The target was a protein adenylyltransferase from Hyphomicrobiales.

Target sequence: MALHHHLFQDVYDWAGTARTIRIGKGSNWFCYPEHIDQQMKAAFAALEDHSFLADKRPAEFADLAAEILAWLNAIHPFRAGNCRTQLALLSMLTEQARLPFNDDQLARDRVIAAMIDSFGGDEDPLRKLILDLFSA

Starting nanobody (VHH), numbered sequentially along the chain: QVQLVETGGGLVQPGGSLRLSCTASGFTFSKASMTWYRQAPGKQRELVAVIFSGSGGTNYTDSVRGRFTISRDNTKNMVYLQMNSLKPEDTAVYYCNVISRNSWGQGTQVTVSS

Structure prediction before any mutation:
């Protein structure tokens, strides 16, 4: 099904409108509000260039999905619900790729830790978390 | 703390080339996706290029696609921007960063003028 055609809009429908305030974590700021729209468009354009990962084998899927989710996490477009929105996106992408989705691997603390690590410049825990979704 | 130092800017004629370099420290470079941004006088800072850590894939803003090439050297903790066929509208201060981070170094000035 061609649900990807509207995936960018679906993210906003799930989470609401983009924030208008500056926010950060630790000593680093997330994307400033005046740049959120350009950055979100660029991130989804990159996803579209890879056919929304629909034809990717598990290892390549995990690499690209982690990279896109790390980008979206650094943008952090909403005041709340960013993690839930990213997990909903990941779920849709895995379904499209016909990959298994072992949600036992999505313990809240693990997801939060992986997102924190990605914001600090280490995308490997997020990549491994996504790979673990595919194990039976 | 993340530190990013941009070099390689300068004055160049239209049609010319420059190669920008970025030295990075304070994080695990090989596991981070990296970006180049630019800011022209009176304009907002805009994304120019991204290079992903795992896949090595790249993406570019439309105005530079086919003319600019982003690359990285994980052994030297460096990211590069090869800029060919430069145009006056490419005149800007160029910045590198970890993907979508909003703390910036001094950047490097690129001026394209006849």
């Amino acid at each position: 099904m061609a649900l990807h055609h509207h995936l960018f809009q679906d993210v906003y429908d799930w989470a609401g409108t983009a924030r208008t305030i500056r926010i950060g974590k630790g000593s680093n700021w997330f994307c400033y509000p005046e740049h959120i729209d350009q950055q979100m468009k660029a991130a989804f354009a990159a996803l579209e260039d890879h056919s929304f990962l629909a034809d990717k084998r598990p290892a390549e899927f995990a690499d690209l999905a982690a990279e896109i989710l790390a980008w979206l996490n650094a943008i952090h477009p909403f005041r709340a619900g960013n993690c839930r929105t990213q997990l909903a996106l990941l779920s849709m992408l895995t379904e499209q790729a016909r990959l298994p989705f072992n949600d036992d691997q999505l313990a809240r603390d693990r997801v939060i830790a992986a997102m924190i690590d990605s914001f600090g410049g280490d995308e490997d825990p997020l990549r491994k978390l996504i790979l673990d979704l595919f194990s039976a | 703390q993340v530190q990013l130092v941009e070099t390689g800017g300068g004055l160049v004629q239209p049609g010319g080339s420059l190669r920008l370099s970025c030295t990075a420290s304070g994080f695990t470079f090989s596991k981070a996706s990296m970006t180049w941004y630019r800011q022209a006088p009176g304009k907002q800072r805009e994304l120019v290029a991204v290079i992903f850590s795992g896949s090595g894939g790249t993406n570019y803003t439309d105005s530079v696609r086919g003319r600019f090439t982003i690359s990285r050297d994980n052994t030297k903790n460096m990211v590069y921007l090869q800029m060919n066929s430069l145009k006056p509208e490419d005149t800007a201060v160029y910045y590198c960063n970890v993907i979508s981070r909003n703390s910036w170094g001094q950047g490097t000035q690129v001026t394209v003028s006849s």

All structures and outcomes here were computed by a predictive model, and none was tested experimentally.

## Mutant 1: position 55

Changing S to N at position 55, in the binder's CDR2, gave a mutant that scored below the starting design. S55 had rested against target L64 and hydrogen-bonded to target E67 through both its backbone and its hydroxyl. With asparagine, the model could not place the binder reliably. The longer amide may have been unable to reproduce serine's close fit to the carboxylate.

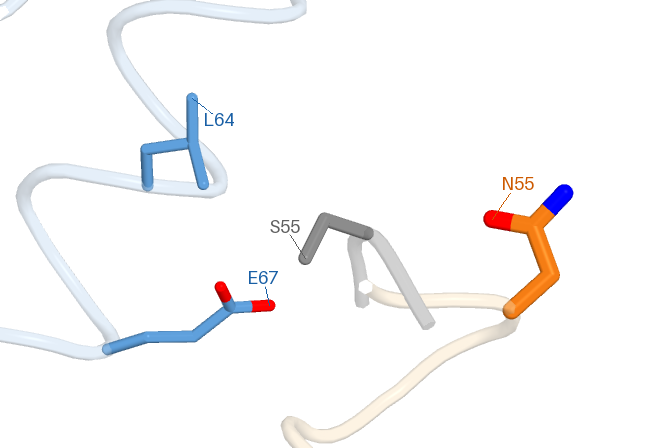
S to N at position 55, overlaid on the earlier pose near L64 and E67, with the old side chain in gray, the new one in orange and target residues in blue. Here and below, any dashes link polar atoms that lie close in one sampled model; the text counts only contacts that most of the models share.

## Mutant 2: position 57

The modelled interface deteriorated with G to I at position 57, also in CDR2. G57 had made no consistent contact with the target, so lost contacts did not explain why the pose became uncertain. The loop may have needed glycine's flexibility, or lacked room for a branched side chain.

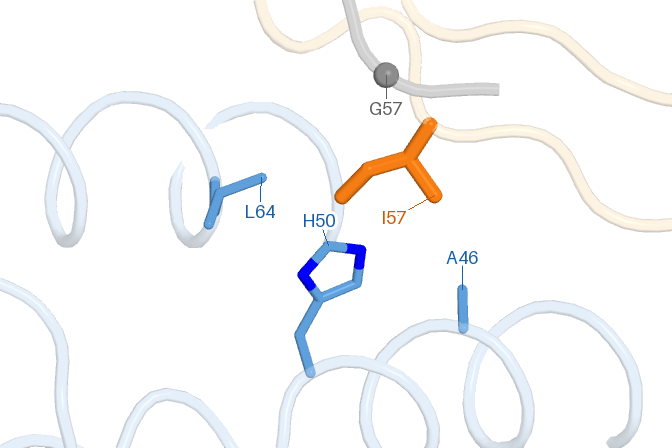
G to I at position 57, with target A46, H50 and L64.

## Mutant 3: position 59

N to V at position 59, in CDR2, was expected to enhance affinity, and this mutant became the current lead. N59 had touched target A46 and hydrogen-bonded to target D49. Valine gave up that bond, kept A46 and reached target W71, against which binder L47, V50, F52 and I99 had already been packed in the starting design. Extending this hydrophobic cluster was plausibly worth more than the polar contact. In CDR3, binder S100 also gained hydrogen bonds to target N28 and the backbone of target F119.

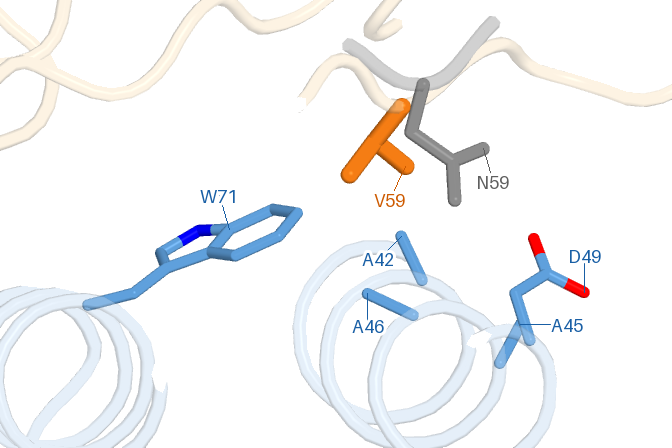
N to V at position 59, with target A42, A45, A46, D49 and W71.

## Mutant 4: position 102

With N to S at position 102, in CDR3, the design scored below the current lead. N102 had lain against target W29 and made a backbone hydrogen bond to target N28. Serine touched target W29 and Y32 but lost that bond, and binder S100 lost its hold on target N28 and F119. New hydrogen bonds from binder R45, L47 and S100 to target H35, Q38 and Q39, respectively, apparently did not compensate.

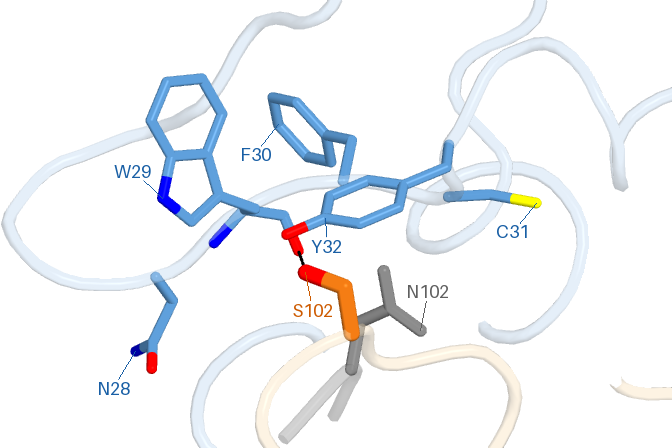
N to S at position 102, with the target loop from N28 to Y32.

## Mutant 5: position 33

S to G at position 33, in CDR1, was predicted to reduce affinity sharply. Binder S33 had gripped target E123 with both a backbone and a side-chain hydrogen bond. Glycine removed the hydroxyl and probably loosened the backbone, and no dependable pose emerged. This suggested that the paired bonds served as an anchor.

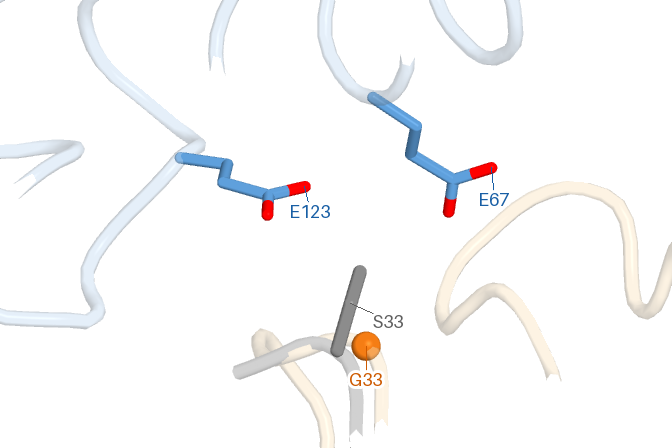
S to G at position 33, with target E67 and E123.

## Mutant 6: position 100

Substituting S to R at position 100 made the modelled interface deteriorate severely. In the current lead, this CDR3 serine bridged two parts of the target, bonding to N28 through its backbone while packing against F119 and bonding to that residue's main chain. The arginine mutant had no well-defined pose, perhaps because so long a side chain could not fit where a small hydroxyl had sat.

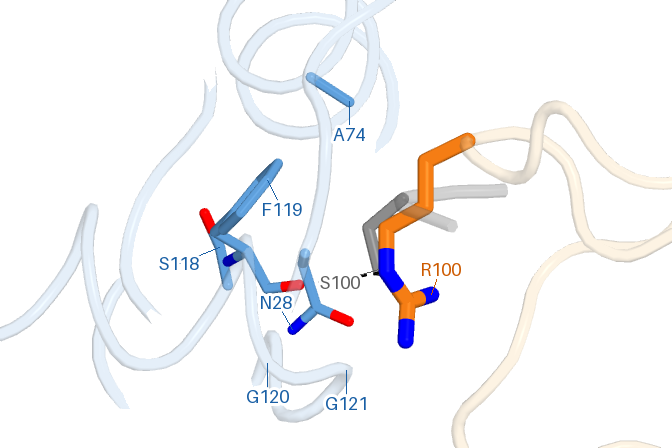
S to R at position 100, with target N28, A74 and S118 to G121.

## Mutant 7: position 32

The mutant carrying A to N at position 32, in CDR1, scored below the current lead. The alanine had sat against target G121, which has no side chain and so allows a close approach to the backbone. A larger, polar residue probably suited that spot less well, although the binder's placement was too uncertain to show how.

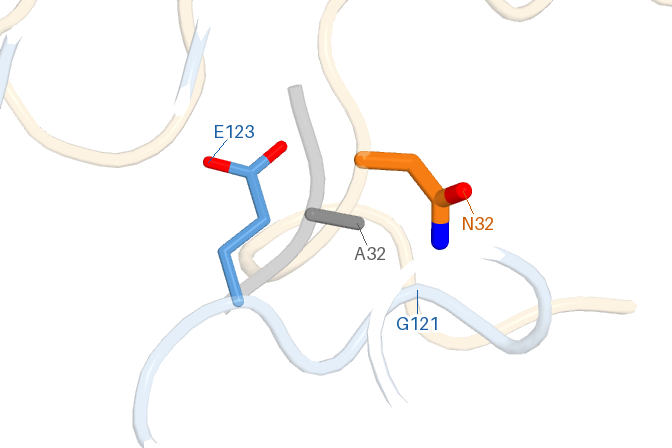
A to N at position 32, with target G121 and E123.

## Mutant 8: position 102

N to V at position 102 was expected to reduce affinity. Valine touched target G120, giving up asparagine's packing on target W29 and its backbone bond to target N28. Binder S100 lost its own bond to N28 too. As with serine, CDR3 let go of N28, which suggested that the asparagine helped hold the loop in a shape that presented its backbone to the target.

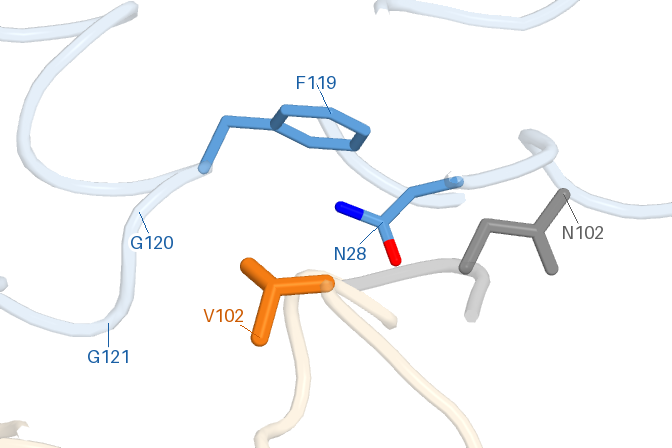
N to V at position 102, with the earlier binder overlaid on the new pose beside target N28 and F119 to G121.

## Mutant 9: position 31

K to E at position 31, a charge reversal in CDR1, scored far below the current lead. The lysine had packed against target D122 and D124 and formed a salt bridge with D124. Glutamate left the model without a trustworthy pose. Repulsion was the likely cause, since the target presents three consecutive acidic residues here: D122, E123 and D124.

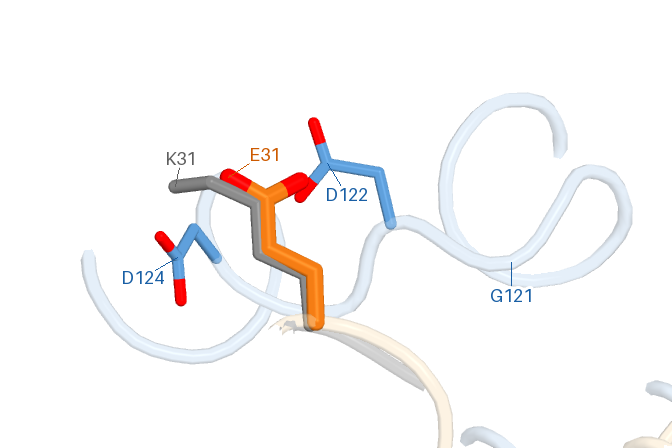
K to E at position 31, overlaid on the earlier pose near target G121, D122 and D124.

## Mutant 10: position 99

The modelled interface deteriorated greatly after I to P at position 99, in CDR3. Isoleucine had packed against target W71, and with proline the complex could not be modelled with confidence. Besides shrinking the hydrophobic side chain, proline removes a backbone NH and restricts the chain, which may have distorted the base of the loop.

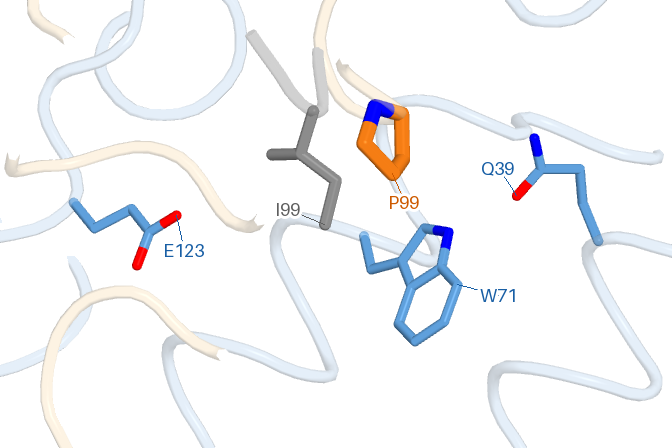
I to P at position 99, with target Q39, W71 and E123.

## Mutant 11: position 101

R to K at position 101 kept a positive charge in CDR3 and scored below the current lead. The arginine had only grazed target N28. Lysine packed against target F119 and bonded to its backbone, but binder S100 lost those same contacts along with its bond to N28. S100 bonded instead to target Q39 and W71, and binder L47 gained a backbone bond to target Q38. Lysine seemed to have displaced its neighbour from a more useful arrangement.

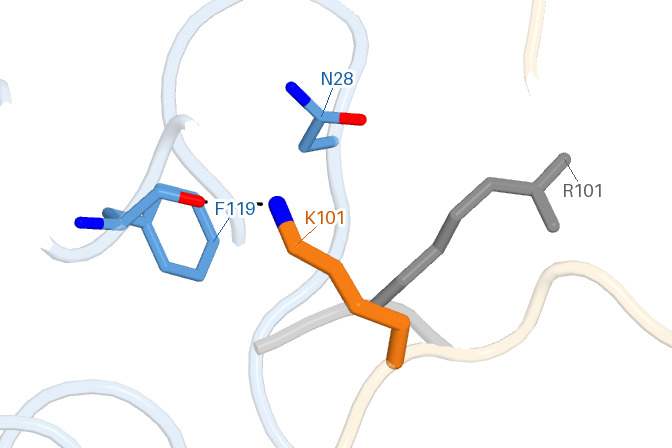
R to K at position 101, with target N28 and F119.

## Mutant 12: position 55

S to D at position 55 was expected to reduce affinity substantially. Serine's packing on target L64 and its two hydrogen bonds to target E67 gave way to an unsettled pose. Aspartate is about the size of asparagine but would bring a negative charge up to E67, which could explain why the penalty was heavier this time.

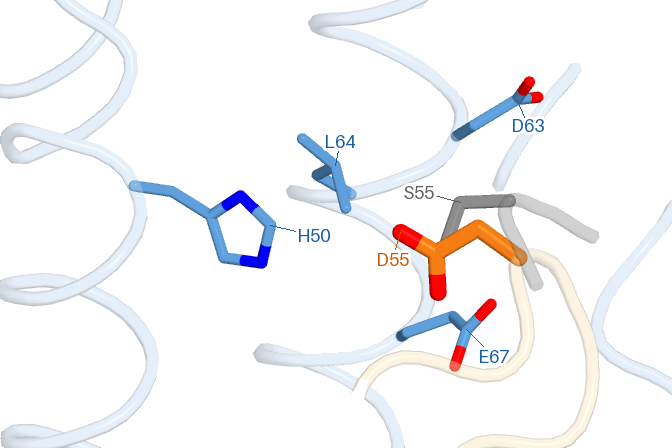
S to D at position 55, with target H50, D63, L64 and E67.

## Mutant 13: position 99

With I to A at position 99, the modelled interface deteriorated and the binder's position again became doubtful. A methyl group was probably too short to replace isoleucine against target W71. The setback was smaller than with proline, consistent with both substitutions losing packing and proline also straining the backbone.

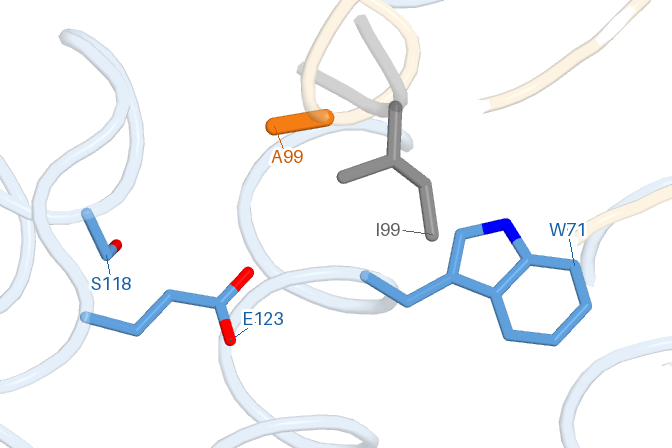
I to A at position 99, with target W71, S118 and E123.

## Mutant 14: position 33

The substitution S to P at position 33 scored far below the current lead. Proline has neither a hydroxyl nor a backbone NH, so it could not donate the hydrogen bonds that serine had made to target E123. That loss probably explained why the model found no convincing way to dock the binder.

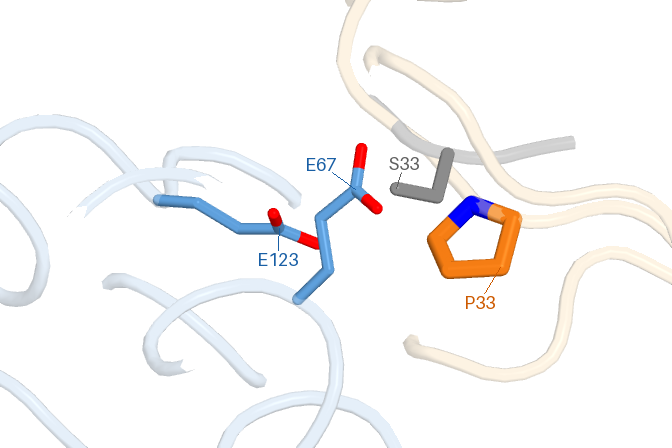
S to P at position 33, with target E67 and E123.

## Mutant 15: position 33

A large drop in affinity was predicted for S to N at position 33. Asparagine can donate hydrogen bonds, yet it yielded no reliable pose in place of serine's double contact with target E123. Taken with glycine and proline, this implied that polarity alone was insufficient and that the site needed a short hydroxyl at the right distance.

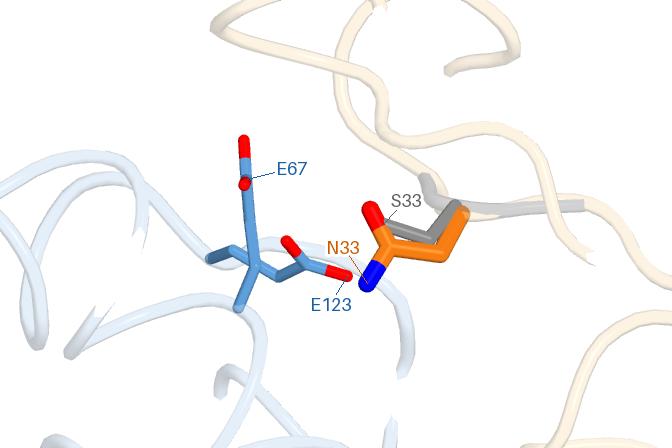
S to N at position 33, overlaid on the earlier pose near target E67 and E123.

## Mutant 16: position 101

R to M at position 101 improved the modelled interface greatly, and this mutant took over as the current lead, keeping V59. Where arginine had just brushed target N28, methionine packed against target G120, with no other contacts gained or lost. That modest change did not fully explain so large a gain. Given the lysine result, a flexible, uncharged side chain may have lain against this stretch of backbone more easily than a charged one, without disturbing binder S100.

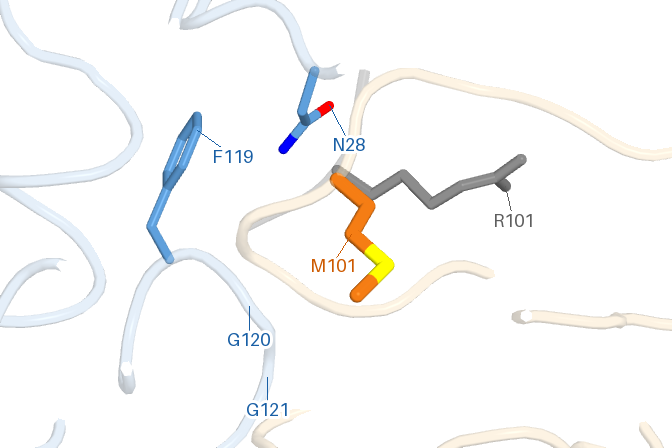
R to M at position 101, with target N28 and F119 to G121.

## Mutant 17: position 102

N to S at position 102, now made alongside M101, scored far below the current lead. Asparagine had packed against target W29 and Y32 and made a backbone bond to target N28, whereas serine only touched N28. Binder S100 again lost its bond to N28, while binder L47 picked up a contact with target Q39. Every replacement at position 102 had cost both N28 bonds, supporting the idea that asparagine organised CDR3.

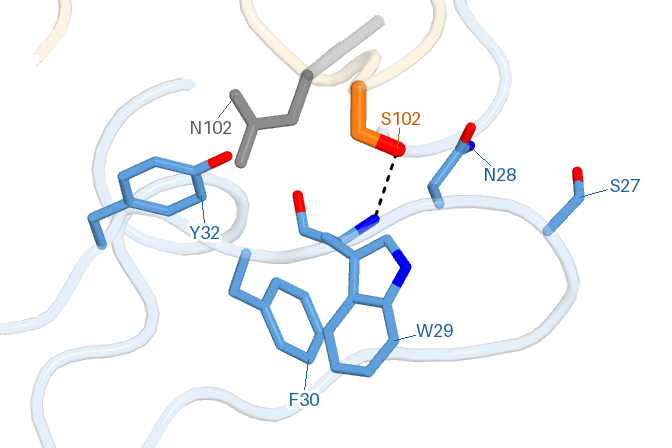
N to S at position 102, with target S27 to F30 and Y32.

## Mutant 18: position 54

G to R at position 54, in CDR2, was expected to enhance affinity, and the substitution was carried forward. Glycine had offered only a backbone hydrogen bond to target E67. Arginine kept it, packed against target D63 and R127, and formed a salt bridge with D63, which apparently outweighed the nearby like charge of R127. Binder F52 also gained packing on target L64. Binder N102 added a bond to the backbone of target W29 but left Y32, and binder K31 lost its salt bridge to target D124.

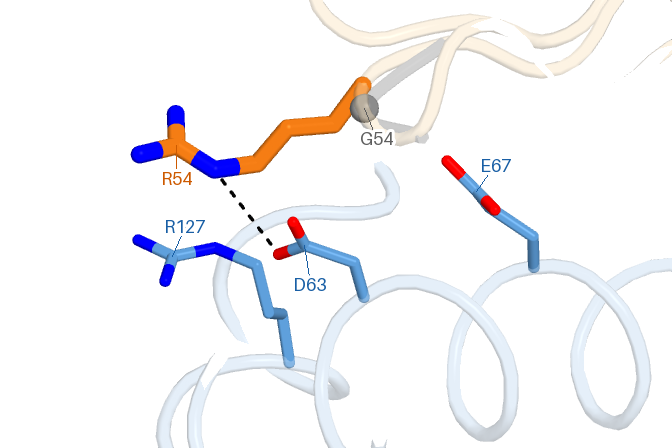
G to R at position 54, with target D63, E67 and R127.

## The final design and what the target wants

The best design combined N to V at position 59, R to M at position 101 and G to R at position 54. It scored far above the starting nanobody, and its interface was predicted with confidence.

Final sequence: QVQLVETGGGLVQPGGSLRLSCTASGFTFSKASMTWYRQAPGKQRELVAVIFSRSGGTVYTDSVRGRFTISRDNTKNMVYLQMNSLKPEDTAVYYCNVISMNSWGQGTQVTVSS

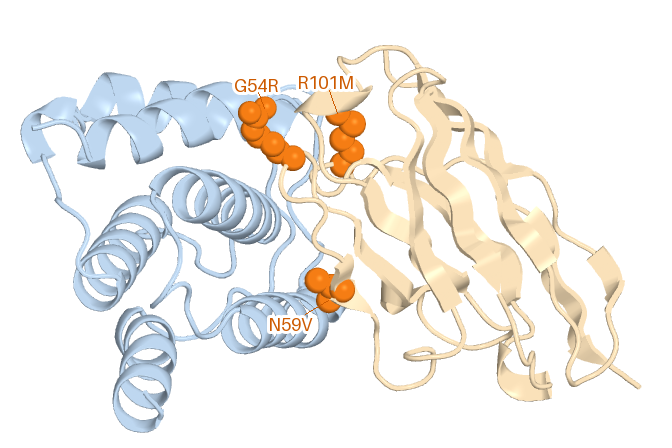
The whole final complex, with the target in pale blue, the binder in pale orange and the side chains that differ from the start as orange spheres.

The predictions favored a hydrophobic cluster around target W71, supplied by binder L47, V50, F52, V59 and I99. Valine was preferred to asparagine at position 59, and isoleucine to alanine or proline at 99. Of this cluster, only those two positions were varied.

Around that core, they favored small hydrogen-bond donors facing the target's glutamates: binder S33 at E123, which binder S53 also bonded, and binder S55 at E67. Even asparagine was a poor substitute at 33 and 55. Longer, positive side chains suited the nearby aspartates, with binder R54 at D63 and K31 beside D122 and D124. Since the final design lacked the K31 salt bridge, avoiding negative charge there may have mattered more than that particular bond.

Against the target loops containing N28 and G120, the predictions favored serine at binder position 100, uncharged methionine at 101 and asparagine at 102, with the backbones of 100 and 102 bonded to N28. They disfavored acids at 31 and 55, larger replacements for A32, G57 and S100, proline at 33 and 99, and CDR3 substitutions that gained contacts elsewhere at the expense of the N28 bonds.